A minibinder for the Mannheimia nitrogen regulatory protein P-II 2

The target, nitrogen regulatory protein P-II 2 from Mannheimia, had this sequence: MKLITTIIQPSKLDQVQDALSEIGIQGMTITEVKGFGRQYGHTEQELSQMSRIDFRPKIKVEILVSNYQTDEVIDAILNASYSGQVGDGKIYVANIEQVIRTRTGETDDEAV

The starting design was a 92-residue minibinder: GVVSYFIDFDGVDILVERNEETGEIEMIVGSDDGEPYTKKELIDVLREAFEELSPELSEEERRELREAVDEAIEVVEAADDDDEFNDYYYVR

Predicted structure:
Amino acid sequence: MKLITTIIQPSKLDQVQDALSEIGIQGMTITEVKGFGRQYGHTEQELSQMSRIDFRPKIKVEILVSNYQTDEVIDAILNASYSGQVGDGKIYVANIEQVIRTRTGETDDEAV
Amino acid sequence: GVVSYFIDFDGVDILVERNEETGEIEMIVGSDDGEPYTKKELIDVLREAFEELSPELSEEERRELREAVDEAIEVVEAADDDDEFNDYYYVR
């Protein structure tokens, strides 16, 4: 199992939800997150132009997916949230060794 | 609930979360260039983030950033010295 966590701008949430729904993702957890950062570019041009502090809220979306669907979900998030501008967001991919349903004690795919 | 902070500084992304009921802290670290951070490097970046961002924050925001940084450092200090911190990829 993979846990996909993405941090996106609030304005992108509807597009991301729609894209995930279209590929059959039914469950996701959505949480507001307090952000702290300086909007730095990684080229010399971007660094010289962008030194604003960004401490506005972001949206965290979490999706538990099977290993075989992971790439499709990542692509859907990228296509829905990417604008080519600074602050487009991040995607974290973590391996989940075990998923347990707390109600029944079922594990992994059966727990999801 | 869960208290969640996202720190984006100097090419490092840190999502740190504290469960208010259990006190457990979890953290995800990413880097813009995809290179892992050592324990010391990450602690140094976290301290620098606090020092560089603090002057531009309100007193309340500074307290929140201090909490986020302290929670992240707690996680890093508990890790083995050989652990590396990188668990993400870039979105453009």

The site centred on a target strand running through V33, K34, F36 and R38. The binder's first strand paired with it through backbone hydrogen bonds, while its first two helices and their connecting loop covered the target's F36, I53 and F55. Other binder strands reached the target's I7, K60, K90 and Y92.

All structures and outcomes here were model predictions, and experiments might disagree. Each round made substitutions in the binder and compared the result with the baseline, the best design up to then.

Round 1 paired S4A with E61Q, and the predicted change in binding was an increase. In the first strand, A4 kept the serine's packing on target V33 and its backbone hydrogen bond to K34. In the second helix, Q61 only grazed target F36 and F55, where glutamate had packed on F55. Shedding a hydroxyl and a charge beside nonpolar groups may have helped. Both substitutions entered the baseline.

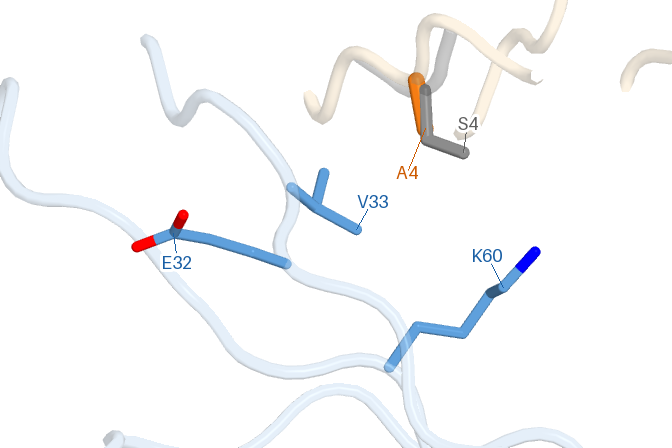
S4A near target E32, V33 and K60, with the old side chain gray, the new one orange and target residues blue. Only one of the repeated predictions is pictured each time, with dashes for its possible hydrogen bonds; a bond that most other predictions lack is treated as absent in the text.

Round 2 engineered F9L and L15D into the baseline, and modelled binding loosened sharply. No reliable pose emerged. Binder F9 had only brushed target R38, but L15, in the second strand, had rested on target I7. A carboxylate against that hydrocarbon was the likelier problem, though the pair was not separated.

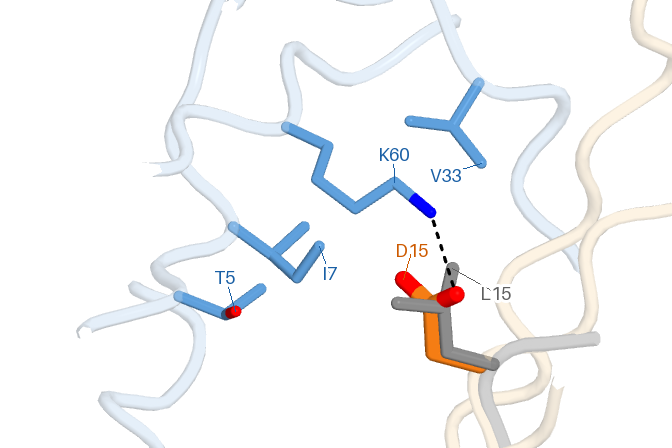
L15D with target T5, I7, V33 and K60.

Round 3 combined F6L, D8R and E64D, and versus the baseline this variant was predicted to be the stronger binder. The pose shifted. L6 gave up the ring's packing on target I7 and K90, and binder D13 left target Y92. Yet positions 6 and 8 kept their backbone bonds, and D64 kept the salt bridge to target K34. These contacts did not explain the gain. All three substitutions were carried forward.

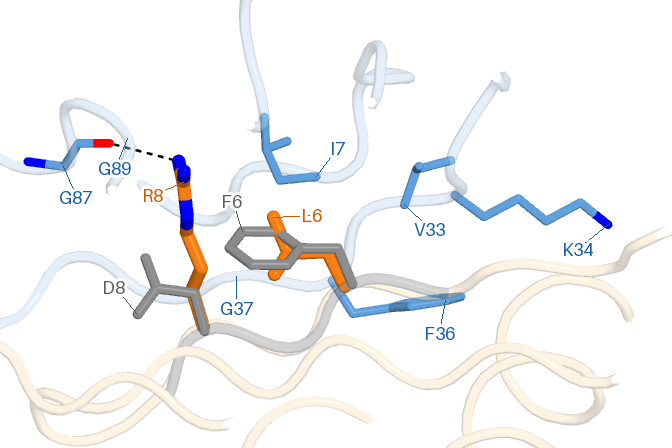
F6L and D8R with target I7, V33, K34, F36 and G37.

Round 4 tried F9V, which as a variant of the baseline was a weaker predicted binder. The phenylalanine had lightly touched target R38, whereas valine made no lasting contact. The ring's reach, or its support of the binder's own fold, may have mattered more than that light touch suggested.

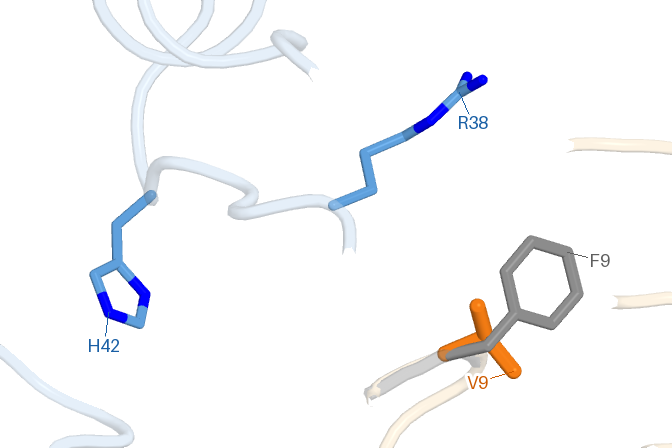
F9V with target R38 and H42.

In round 5, D10T and L57I taken together appeared to disfavor binding strongly in the model, which found no convincing pose. Binder D10 had no persistent target contact, while L57, in the loop between the helices, had lain against target F36 and F55. Isoleucine branches close to the backbone and might have strained that loop, but D10T could also have been responsible.

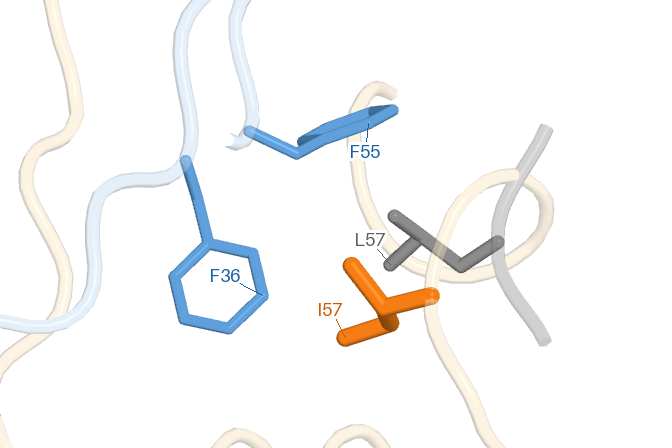
L57I laid onto the earlier design's pose, with target F36 and F55.

For L65I in round 6, the computed change in binding was a large decrease. Leucine had packed from the second helix onto target F36, and with isoleucine the complex could not be placed reliably. Since the two are equally large and similarly hydrophobic, shape or helix preference was probably the issue.

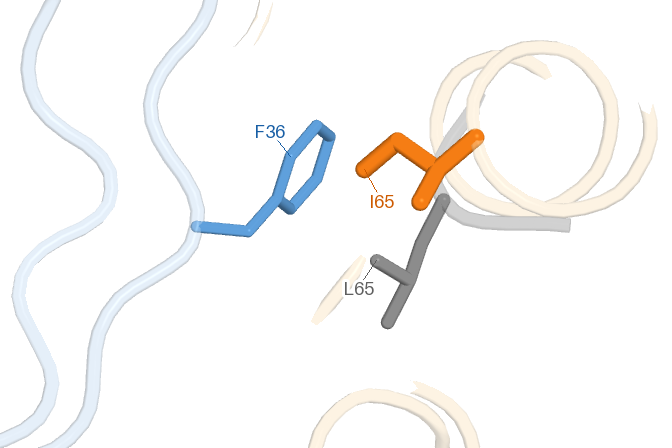
L65I laid onto the earlier design's pose, with target F36.

Round 7 built in D32E, E52R and E56Q, which loosened predicted binding. E32 traded the salt bridge to target K90 for packing on Y40, and binder D13 also stopped packing on K90. In the first helix, R52 lost a backbone hydrogen bond to target R38, and Q56 merely skimmed I53 and F55. Removing two acids and adding an arginine near basic target residues plausibly added to the cost.

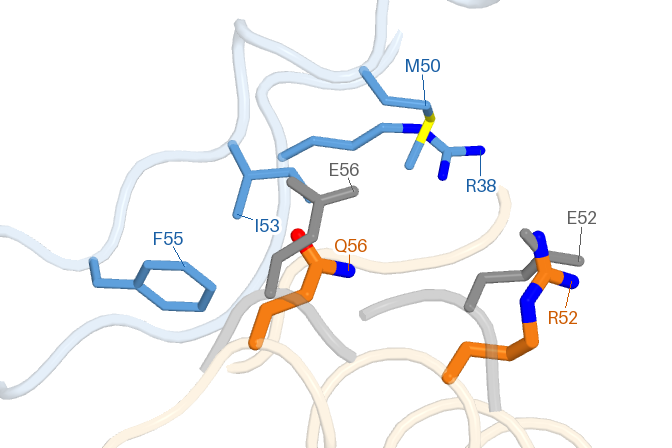
E56Q and E52R with target R38, M50, I53 and F55.

Round 8 brought I28V and L57K, and against the baseline this variant was expected to be much the weaker binder. It had no dependable pose. Binder I28, in the third strand, had packed on target T5 and Y92. Valine would shorten that reach, while lysine at 57 would bring a charge to the target's F36 and F55 rings. Either could have hurt.

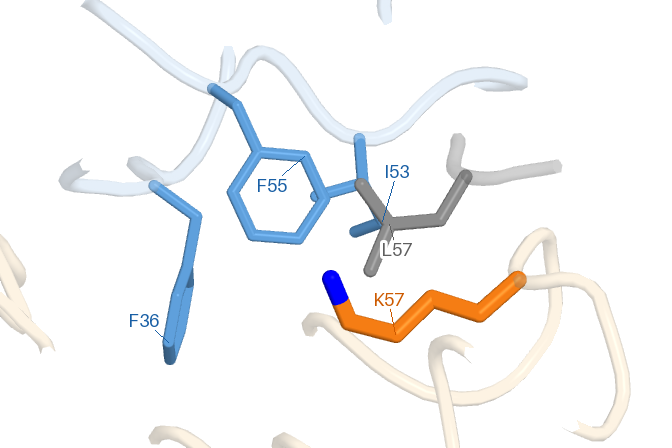
L57K with target F36, I53 and F55.

Round 9 introduced E26K and L57A, giving a stronger predicted binder of the target. Binder position 26 made no steady contact either way. A57 stayed on target F55 but let go of F36, and binder L53 lost target I53. Fewer contacts hardly explained the gain, but leucine's bulk was evidently dispensable, and a small residue may have suited the loop better than isoleucine or lysine. Both substitutions joined the baseline.

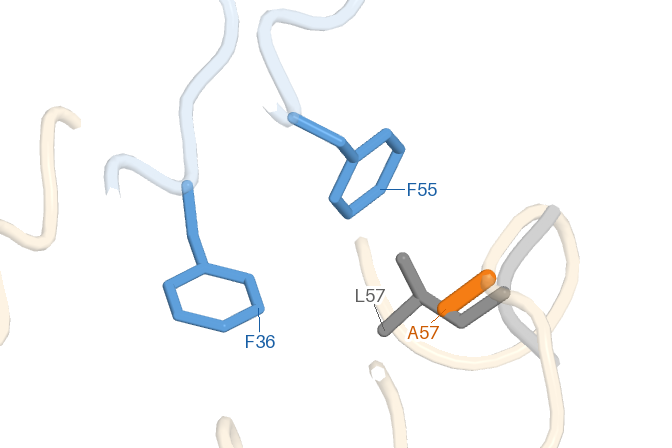
L57A with target F36 and F55.

In round 10, R8I on its own appeared to disfavor modelled binding. Arginine had packed on target Q39 and made backbone bonds to F36 and R38, whereas isoleucine kept only the bond to F36. The long side chain seemed useful despite lying near the like charge of target K58.

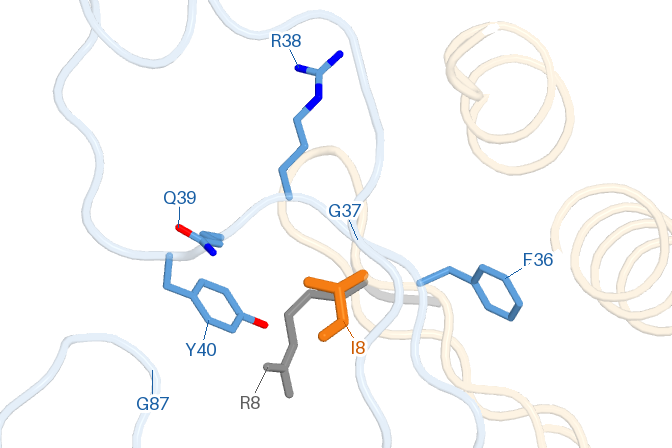
R8I with target F36, G37, R38 and Q39.

Round 11 coupled R8I with Y89E, and predicted binding fell steeply. This time I8 kept both backbone bonds but again lacked the Q39 contact. In the binder's tail, E89 lost the tyrosine's packing on target Y92 and only grazed V93. Binder L15 came off target I7 and V33, and binder Y90 off L78. The drop exceeded that for R8I alone, suggesting that Y89E added harm.

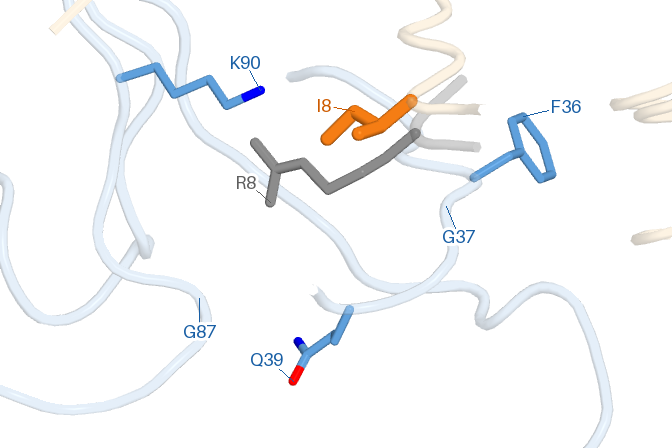
R8I with target F36, G37, Q39, G87 and K90.

Round 12 put L6V and L53K into the baseline, greatly loosening computed binding and leaving no trustworthy pose. Binder L6 had supplied backbone bonds to target K34 and F36, which valine could in principle keep. L53 had packed on target F36 from the first helix, so a charge there was the more natural suspect, though an unproven one.

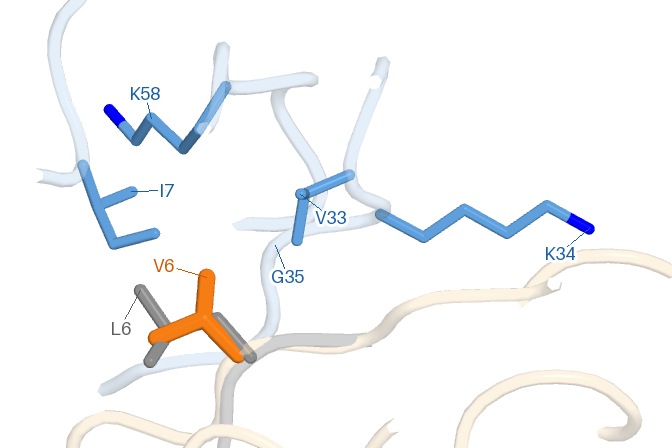
L6V with target I7, V33, K34, G35 and K58.

Round 13 combined R8I, D10N and D83F, and versus the baseline the variant was predicted to bind far more weakly. I8 lost the target's Q39 and R38 contacts, and binder Y90 lost both its packing on L78 and its backbone bond to I91. Loop positions 10 and 83 had no stable target contacts before or after, so any extra cost from them was presumably indirect.

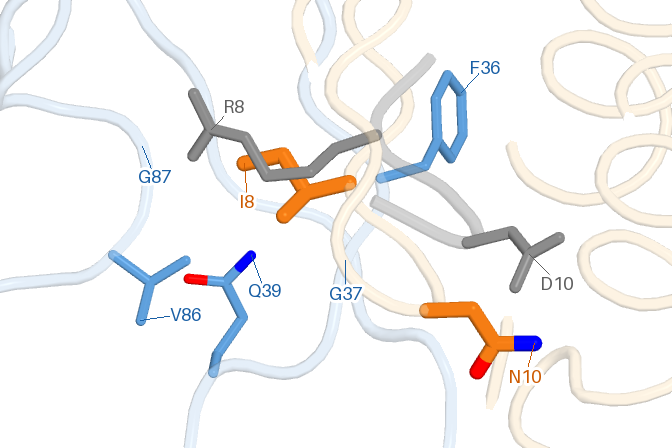
R8I and D10N with target F36, G37, Q39, V86 and G87.

Round 14, with E17P and L65F, yielded a much weaker predicted binder whose pose was unresolved. Proline removed the acid that had paired with target K60, and it also tends to disrupt strands. Phenylalanine may have crowded target F36. That would fit the shape sensitivity seen with L65I, although the proline alone might have sufficed.

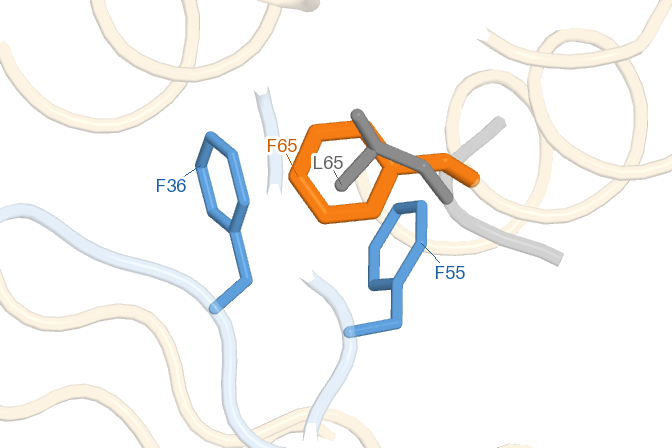
L65F with target F36 and F55.

In round 15, V2I, D13Y and Q61I together appeared to weigh heavily against binding in the model. No credible pose was found. Binder V2 had scarcely reached target T31, Q61 had packed on F55, and D13 had formed a salt bridge with K90. Losing that charge pair was one plausible cause, as was branching in the second helix.

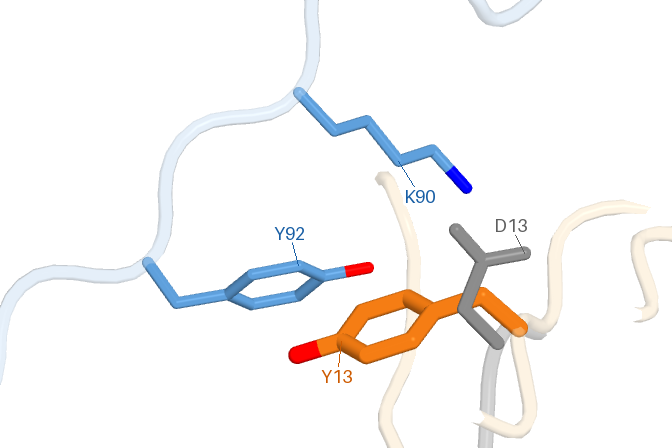
D13Y laid onto the earlier design's pose, with target K90 and Y92.

For L6F with Y89E in round 16, the predicted change was a large decrease in binding. The pose moved, and F6 regained target I7. E89 exchanged packing on target Y92 for a salt bridge to K2 and hydrogen bonds to V93 and N95. Despite these and other new contacts, binder Y90 lost target L78 and I91, and binder L15 lost V33. As in round 11, glutamate at 89 coincided with a displaced Y90.

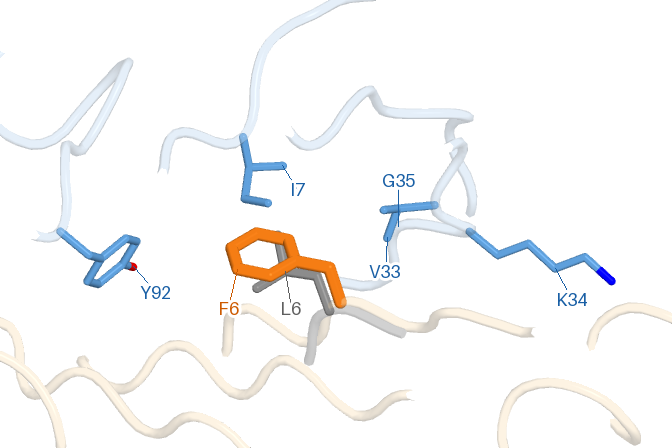
L6F with target I7, V33, K34, G35 and Y92.

Round 17 engineered in R8S, Y89L and Y90P, which markedly loosened modelled binding. S8 kept its backbone bonds but lost target Q39, and L89 left Y92 and only brushed I91. P90 lost the packing on the target's helical I74 and L78 and the backbone bond to I91, consistent with proline's missing amide hydrogen. Binder V91 also left target K90, so the tail seemed to have largely let go.

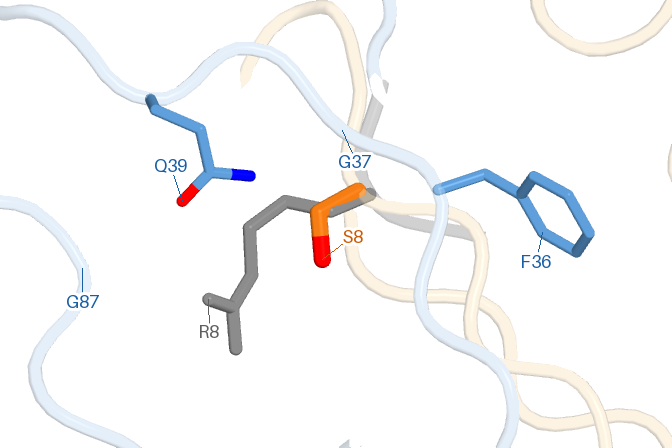
R8S with target F36, G37, Q39 and G87.

Round 18 tested Y88Q, which against the baseline was predicted to be the stronger binder. Glutamine kept the backbone hydrogen bond to target V93 and dropped the ring's packing on it. That did not account for the gain, but it suggested that this tail position worked mainly through its backbone. Y88Q became part of the baseline.

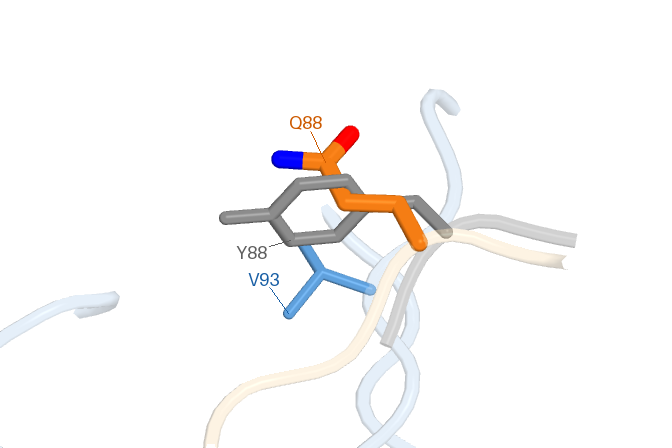
Y88Q with target V93.

Round 19 combined Y5W, D10Y and D32T, producing a far weaker predicted binder. W5 held target K34 but lost F36, Y10 just reached target Y40, and T32 could not keep the salt bridge to K90. Binder F9 also lost its packing on target R38, Q88 its bond to V93, and Y89 its packing on K90. The damage could not be assigned to any one substitution.

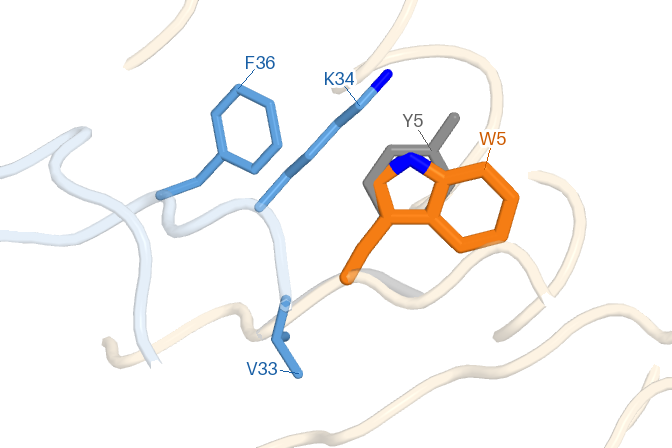
Y5W with target V33, K34 and F36.

The best design overall came from round 18 and carried S4A, F6L, D8R, E26K, L57A, Q61 in place of E61, E64D and Y88Q. It was predicted to bind far better than the start, with a confidently modelled interface: GVVAYLIRFDGVDILVERNEETGEIKMIVGSDDGEPYTKKELIDVLREAFEELSPEASEEQRRDLREAVDEAIEVVEAADDDDEFNDQYYVR

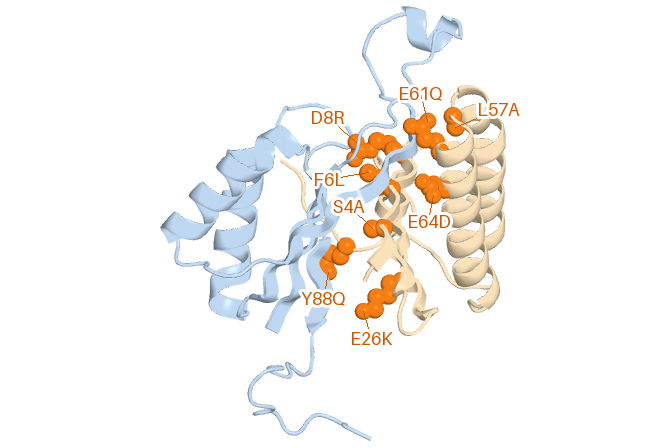
The whole final complex, with the target pale blue, the binder pale orange and side chains that differ from the start as orange spheres.

The predictions favored a binder that paired its backbone at positions 4, 6 and 8 with target K34, F36 and R38, and at 88 and 90 with target V93 and I91. Around the target's F36 and F55 they favored binder Y5, leucines at 53 and 65, a small A57 and a neutral Q61. Hydrophobic binder L15 and I28 covered target I7, V33, T5 and Y92, while the tyrosines at 89 and 90 held the tail against target Y92 and I74. Acids at binder 13 and 32 met target K90, and those at 17 and 64 met K60 and K34.

Single substitutions gave the clearest guidance, favoring arginine over isoleucine at 8, phenylalanine over valine at 9, leucine over isoleucine at 65 and glutamine over tyrosine at 88. More tentatively, since these came in combinations, the predictions argued against charges at 15, 53, 57 and 89, prolines at 17 and 90, and loss of the salt bridges to target K90.